Researcher: The target is a bacterial prolyl oligopeptidase: MISFAQVRIARPTNQLTKVIPFYTEGLGLPQLSSFTDHAGYSGVMVGLPGREYHLEFTQHEAGSPGAAPTKDNLLVLYIPDPTEFSKAVVRLQNLGYFPVSPENPYWQDKSFTFEDPDGWRVVLFRGTWGEVE

The starting minibinder has 94 residues: SKEKRKKLYELGQELADKAEKYYKEKGLKDDEDVDIAVNENEKLKKVFFVFILPDKNYAANTEEEQKKAVEELIKRYGEVLGELAEKVKKVLDE

Here is the predicted structure of the unmutated complex.
Amino acid sequence: MISFAQVRIARPTNQLTKVIPFYTEGLGLPQLSSFTDHAGYSGVMVGLPGREYHLEFTQHEAGSPGAAPTKDNLLVLYIPDPTEFSKAVVRLQNLGYFPVSPENPYWQDKSFTFEDPDGWRVVLFRGTWGEVE
Amino acid sequence: SKEKRKKLYELGQELADKAEKYYKEKGLKDDEDVDIAVNENEKLKKVFFVFILPDKNYAANTEEEQKKAVEELIKRYGEVLGELAEKVKKVLDE
């Protein structure tokens, strides 16, 4: 098994100002850092508090790939506390984001699938992925 | 209407509080109870419900979805939540 300290998931966008609030206001992920004018790129990093991963969203001044490439590209957040799960869903609804039907029916019953402004899908799953599964 | 949304929000909060108190008092595990969240958004002029059941979730954003979710609560949890759920249903039918 390779040894590593952190994980970054990077995604392009043409609309940083619309995408970031989905993650910060909707999911409550803190903004960790940002940068501008680095080889034509601007970017924002949002964290997963208490975890060794974060998301990075980048936008190139000349244009970036805009839309999510498929409806099967998922970020899955396991939220075992039903109260915290419900609150997360309501936060997204309050911002005008409503669940969509998942492509893989595995995600239908114990989770809600949302799309960010670019169509990248985030699954909020009520529970955990464990040793039994 | 604004009056209808306020009434739905208040009843929804009562429903959520009752569900939480009942299942905490009984010591039920998360996979045995129901969890309910409600939010009112004045800008969108909507009330939103999330009903978490052991085997299914409802994100009830429209009145049609809210009616279906409330009917399921009455069917499954009528003894505990039925009185408040019926009140929500009556407001939705106005």
């Amino acid at each position: 098994m390779i040894s590593f300290a952190q994980v970054r998931i990077a995604r392009p966008t043409n609309q940083l100002t619309k995408v970031i609030p989905f993650y910060t206001e909707g999911l409550g992920l803190p903004q960790l850092s940002s940068f501008t004018d680095h080889a034509g790129y601007s970017g924002v990093m949002v964290g997963l508090p208490g975890r060794e991963y974060h998301l990075e969203f980048t936008q190139h001044e000349a244009g970036s790939p805009g839309a999510a490439p498929t409806k099967d590209n998922l970020l899955v957040l396991y939220i075992p506390d039903p109260t915290e799960f419900s609150k997360a869903v309501v936060r997204l609804q309050n911002l005008g984001y409503f669940p969509v039907s998942p492509e893989n029916p595995y995600w239908q019953d114990k989770s809600f699938t949302f799309e960010d402004p670019d169509g990248w899908r985030v699954v909020l799953f009520r529970g955990t992925w464990g040793e039994v599964e | 209407s604004k009056e209808k949304r306020k009434k739905l929000y208040e009843l929804g909060q009562e429903l959520a509080d009752k569900a939480e108190k009942y299942y905490k008092e009984k010591g039920l595990k998360d996979d045995e109870d129901v969890d309910i969240a409600v939010n009112e958004n004045e800008k969108l002029k909507k009330v939103f419900f999330v009903f978490i059941l052991p085997d299914k979730n409802y994100a009830a954003n429209t009145e049609e979805e809210q009616k279906k979710a409330v009917e399921e609560l009455i069917k499954r949890y009528g003894e505990v939540l039925g009185e408040l759920a019926e009140k929500v249903k009556k407001v939705l039918d106005e």

Where do they meet?

Modeller: The site includes a helical stretch of the target from P82 to N94, loop residues F98, P99 and Q108 to K110, and strand residues S111, F112 and R126. The binder lays three strands against it. All structures and binding effects here are computed, not measured.

Researcher: What do the binder mutations D33V and N57Q do together?

Modeller: Loop residue D33 has no steady partner. N57, on strand 3, touches target F85 and F112 and hydrogen-bonds to R126 and the D109 backbone. Predicted affinity rises sharply, and this mutant becomes the parent. V33 meets target P82, while Q57 touches K110 and F112 and bonds to the S111 backbone. Some contacts elsewhere disappear, but binder helix residues E20, Y23 and K24 engage target T83, P82 and D81, respectively. Nonpolar packing and longer reach may both contribute.

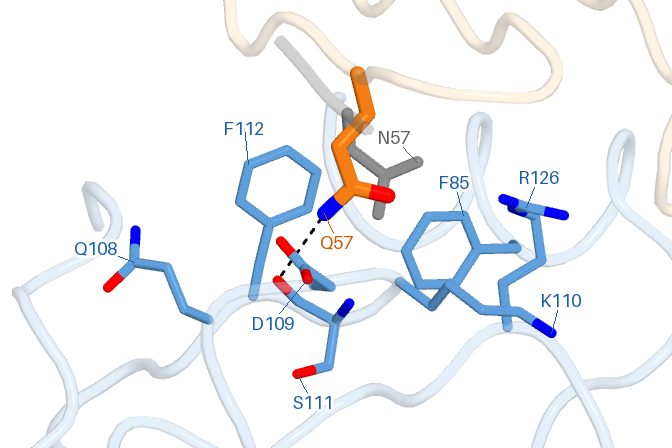
N57Q, with the old side chain gray, the new one orange, and target residues including S111 and F112 blue. In every panel, a dashed line is a polar contact in that particular model; only those that persist from model to model count as bonds in the text.

Researcher: What about I52Y with Q57R?

Modeller: I52, on strand 2, rests against target F85 and R126, and Q57 against K110 and F112. Predicted affinity falls steeply, with no reliable binding pose. Tyrosine may be too bulky, or arginine repelled by the nearby positive charges.

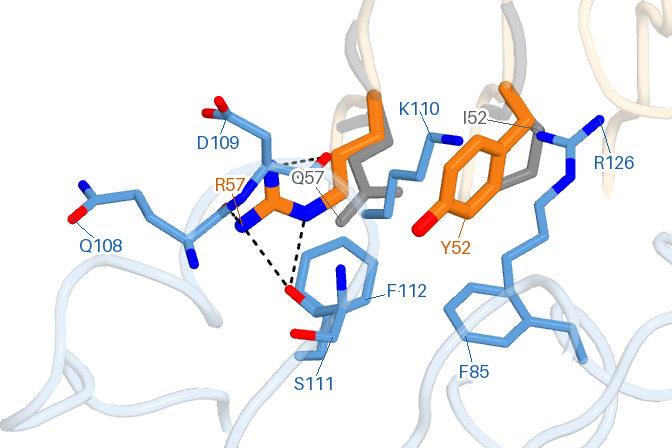
Q57R and I52Y beside target F85, K110, F112 and R126.

Researcher: And E40M with V50M?

Modeller: E40, on strand 1, grazes target N94, while V50, on strand 2, sits against S86, V89 and V90. The pair is expected to reduce affinity greatly. No convincing complex emerges, perhaps because methionine at 50 crowds the target helix.

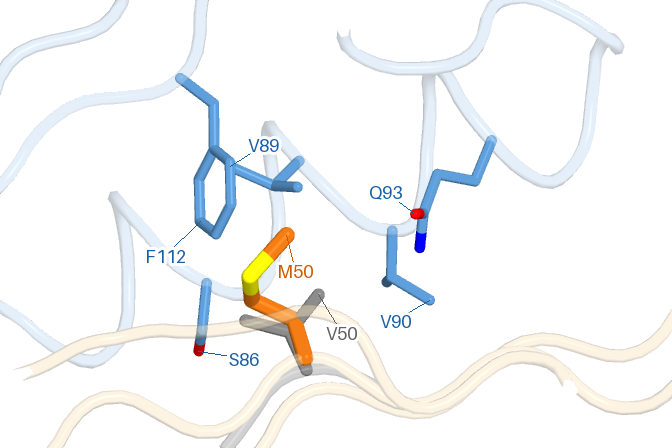
V50M, overlaid on the parent's pose, near target S86, V89 and V90.

Researcher: How do Q57P and N61S fare?

Modeller: Q57 bonds to the target's S111 backbone, and loop residue N61 to target Q93. Predicted affinity falls far below the parent's, and the binder's placement is uncertain. Proline could distort strand 3, and serine may not reach Q93.

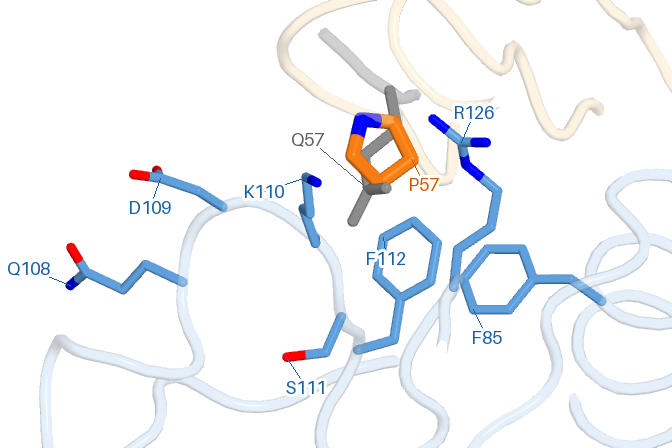
Q57P beside target K110, S111 and F112.

Researcher: What happens with V50I and A59E?

Modeller: V50 contacts the target helix, and A59, on strand 3, touches target F112. Predicted affinity falls sharply, leaving no dependable pose. Isoleucine may overfill a tight space, or glutamate may bury a charge against a nonpolar surface.

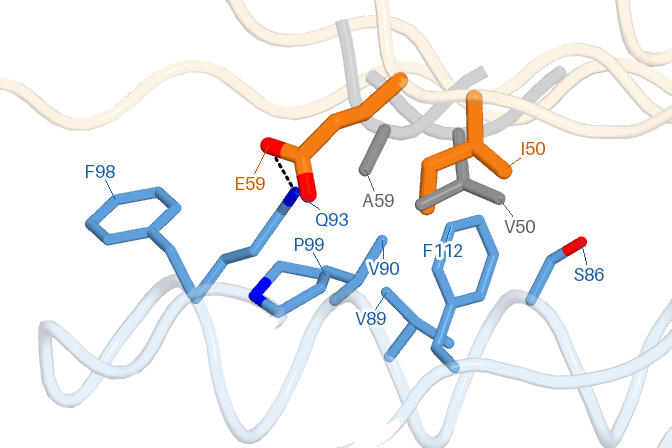
V50I and A59E among target V89, V90, P99 and F112.

Researcher: What does D35L do alone?

Modeller: D35, on strand 1, touches target P82 and T83 and hydrogen-bonds to T83 and S86. The mutation is expected to reduce affinity. Leucine keeps only P82, and the binder helix loses its contacts with target D81, P82 and T83. The hydroxyls of T83 and S86 probably need a polar partner.

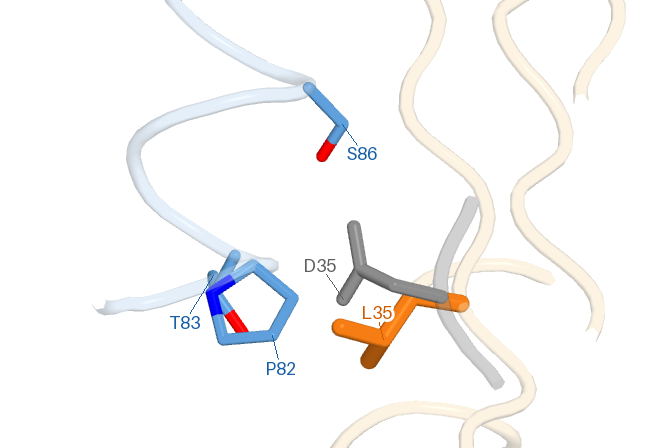
D35L beside target P82, T83 and S86.

Researcher: And D35Q?

Modeller: This replaces the same aspartate, bonded to target T83 and S86, and predicted affinity falls again. Glutamine keeps the T83 bond but misses S86, while binder E20 and K24 lose their partners. It may be too long to serve both hydroxyls.

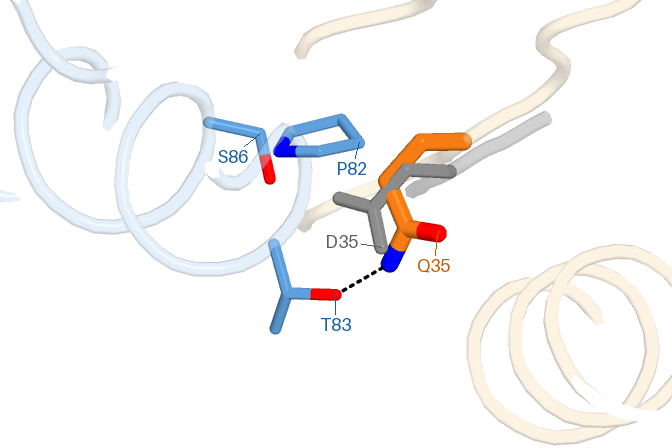
D35Q with target P82, T83 and S86.

Researcher: How about V50L?

Modeller: V50 nestles against target S86, V89 and V90. Leucine is expected to reduce affinity severely, and no trustworthy pose remains. Both residues are nonpolar, so size or shape probably matters here, consistent with the mutants containing methionine and isoleucine.

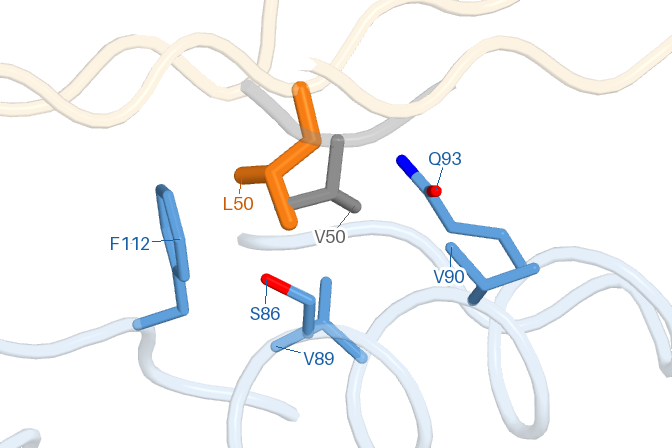
V50L facing target S86, V89 and V90.

Researcher: What comes of Y23K with E40K?

Modeller: Y23, on helix 1, leans on target P82, and E40 brushes N94. Predicted affinity falls heavily, without a well-defined complex. Losing an aromatic ring against proline is a plausible cause, though neither mutation is isolated.

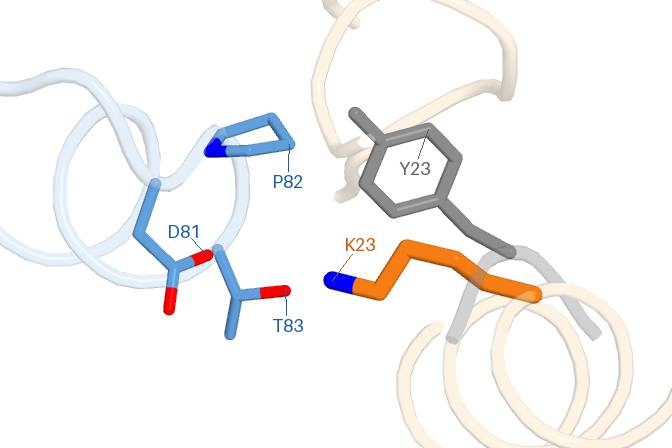
Y23K, overlaid on the parent's pose, near target D81, P82 and T83.

Researcher: And I52W with N61M?

Modeller: I52 contacts target F85 and R126, and N61 bonds to Q93. This pair is expected to reduce affinity greatly, and its pose is unresolved. Tryptophan may not fit, and methionine cannot reproduce the amide's hydrogen bonding.

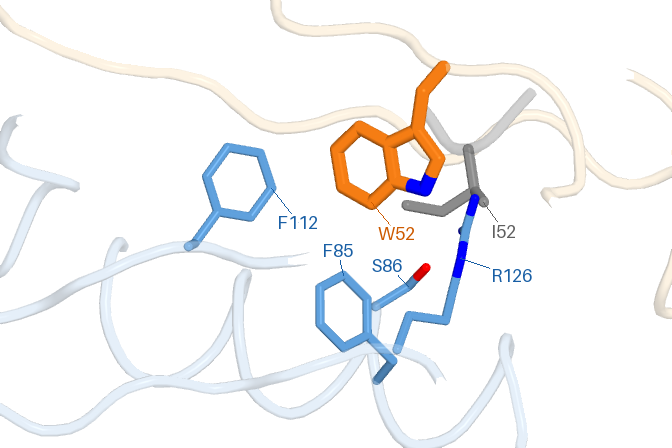
I52W near target F85, S86, F112 and R126.

Researcher: What does A59F do?

Modeller: The methyl of A59 touches target F112. Predicted affinity falls steeply, with no credible placement of the binder. Despite the aromatic surroundings, there is probably no room for another ring.

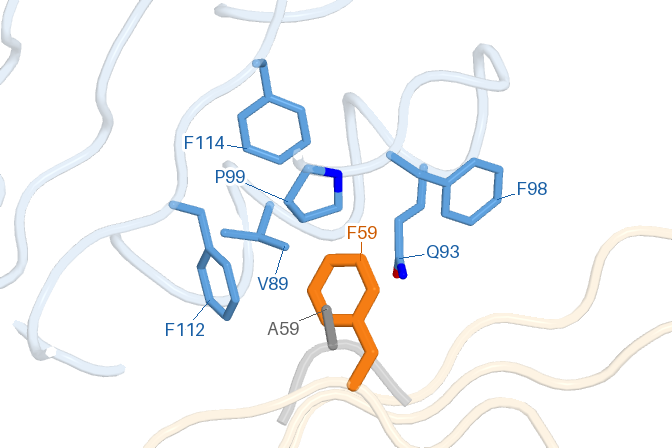
A59F among target F98, P99, F112 and F114.

Researcher: How does Q57E compare?

Modeller: Q57 touches target K110 and F112 and bonds to the S111 backbone. Predicted affinity is about level, so the parent stays. Glutamate bonds to the K110 backbone instead and forms a salt bridge with R126, but binder K24 loses its bridge to target D81. These changes may cancel.

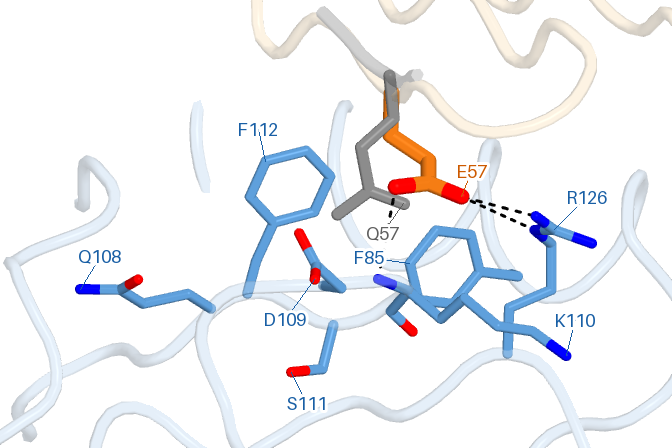
Q57E beside target K110, F112 and R126.

Researcher: What about N39A?

Modeller: N39, on strand 1, lies against target V90 and N94. The mutation is expected to enhance affinity and is carried forward. Alanine touches the same residues, so contacts alone don't explain the gain. A small nonpolar group may sit more comfortably beside V90.

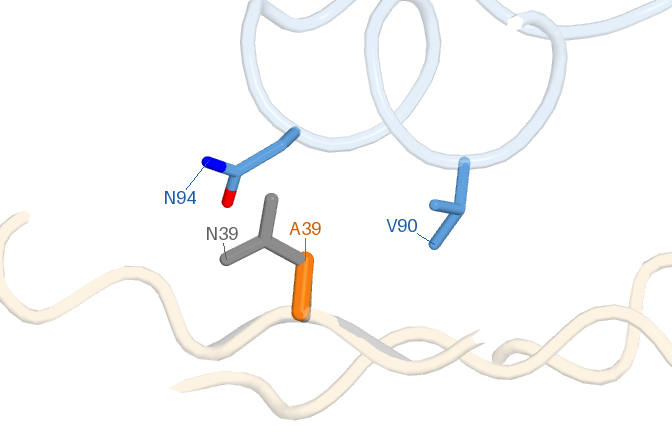
N39A facing target V90 and N94.

Researcher: And I52L with P54G?

Modeller: I52 touches target F85 and R126, while loop residue P54 has no lasting contact. Predicted affinity rises greatly, making this the new parent. L52 spans target P82, F85 and S86, and G54 skims R126. Binder V33 also reaches R126, and the F49 backbone bonds to target Q93. Leucine's shape, a more flexible loop, or both may improve the seating.

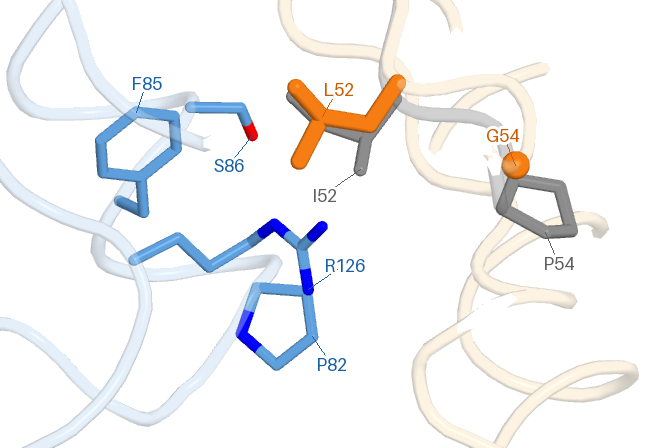
I52L and P54G near target P82, F85, S86 and R126.

Researcher: What follows from E40H and A60F?

Modeller: E40 only grazes target N94, as A60, on strand 3, does Q93. Predicted affinity falls sharply. Both replacements stay peripheral, yet binder E20, F49 and A59 lose contacts with target T83, Q93 and P99, respectively. The local contacts offer no explanation, though the strands may shift.

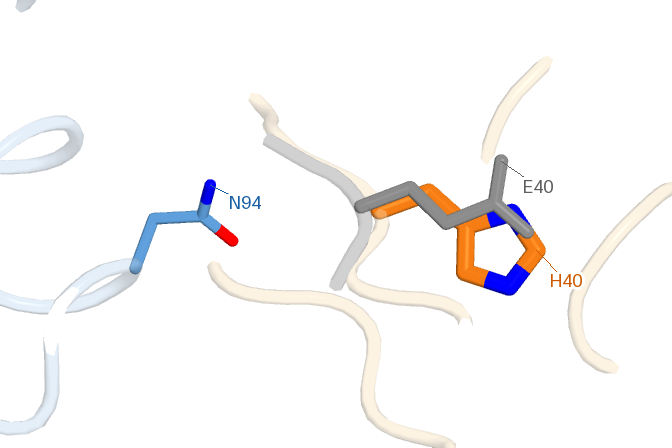
E40H beside target N94.

Researcher: How do D35F and Q57N behave?

Modeller: D35 bonds to target T83 and S86, and in this parent Q57 bonds to the K110 and S111 backbones. The pair is expected to reduce affinity greatly. F35 touches the target helix without hydrogen bonding, and N57 trades S111 for R126. Either loss of polar pairing could be responsible.

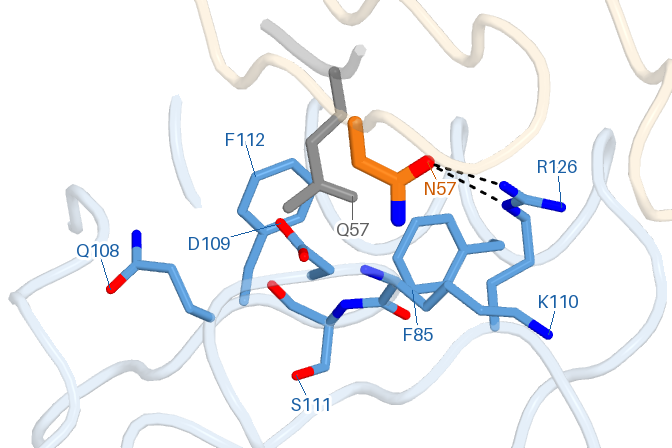
Q57N with target K110, S111, F112 and R126.

Researcher: And Q57W with N61L?

Modeller: Q57 makes those backbone bonds, while N61 bonds to target Q93 and touches F98. Predicted affinity falls a long way. W57 lies against target K110 and F112, and L61 against Q93 and F98, but neither hydrogen-bonds. Packing alone seems a poor substitute.

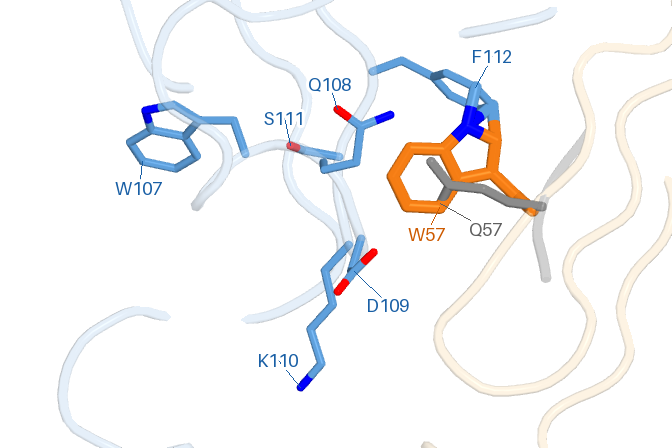
Q57W near target W107, K110 and F112.

Researcher: What about D35N with F48A?

Modeller: D35 pairs with target T83 and S86, and F48, on strand 2, covers Q93, N94 and F98. Predicted affinity is essentially unchanged, and the parent is retained. N35 preserves the hydrogen bonds, while A48 hardly reaches the target. The charge and the ring may both be dispensable, unless their effects offset.

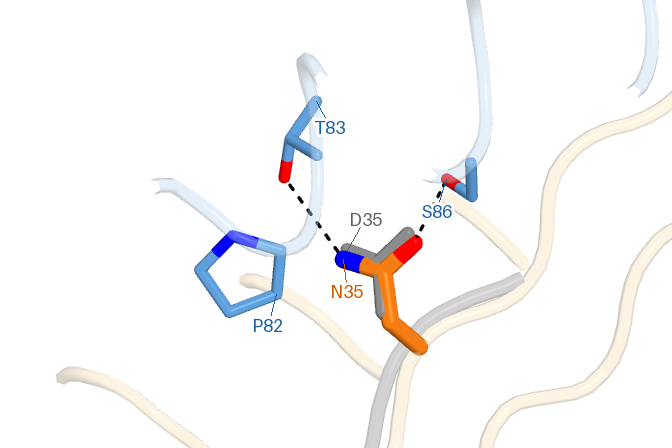
D35N beside target P82, T83 and S86.

Researcher: What does A39Y do?

Modeller: A39 contacts target V90 and N94. Predicted affinity falls. Tyrosine keeps those neighbours, and binder N41 even gains a bond to N94, so the contacts don't account for it. As with N39A, the position seems to prefer something small.

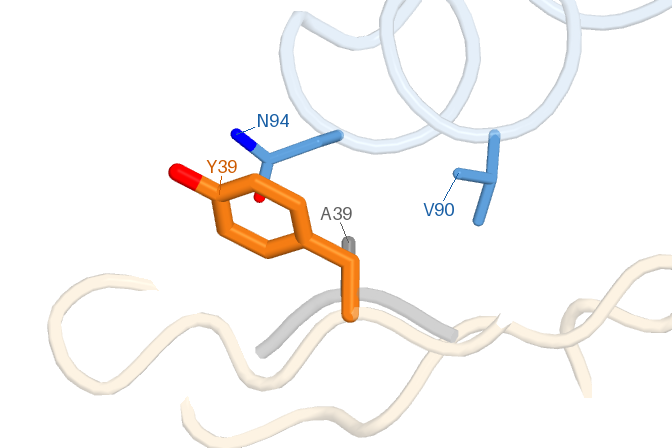
A39Y facing target V90 and N94.

Researcher: Which design ranks highest overall?

Modeller: The one carrying D33V, N39A, I52L, P54G and N57Q, with predicted affinity far above the start's. Its sequence is: SKEKRKKLYELGQELADKAEKYYKEKGLKDDEVVDIAVAENEKLKKVFFVFLLGDKQYAANTEEEQKKAVEELIKRYGEVLGELAEKVKKVLDE

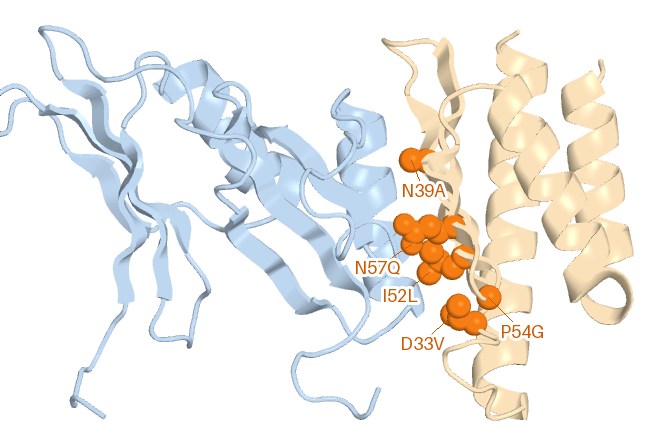
The final complex, with the target pale blue, the binder pale orange, and side chains that differ from the start as orange spheres.

Researcher: What does this target want from a binder?

Modeller: The predictions favor compact nonpolar side chains along the strands: valine at 50 and alanine at 39 against the target helix, and alanine at 59 against target P99 and F112. They also favor V33 and L52 around target P82, with glycine at 54, although each arrives in a paired mutation. Binder Y23 covers that proline too.

Around this core, they favor well-placed hydrogen bonds: aspartate, or perhaps asparagine, at 35 for target T83 and S86, glutamine or glutamate at 57 for the target backbone around K110, and probably asparagine at 61 for target Q93. They argue against enlarging 39, 50 or 59, and against long or nonpolar residues at 35. Paired mutants also suggest avoiding aromatic rings at 52 and arginine, proline or tryptophan at 57.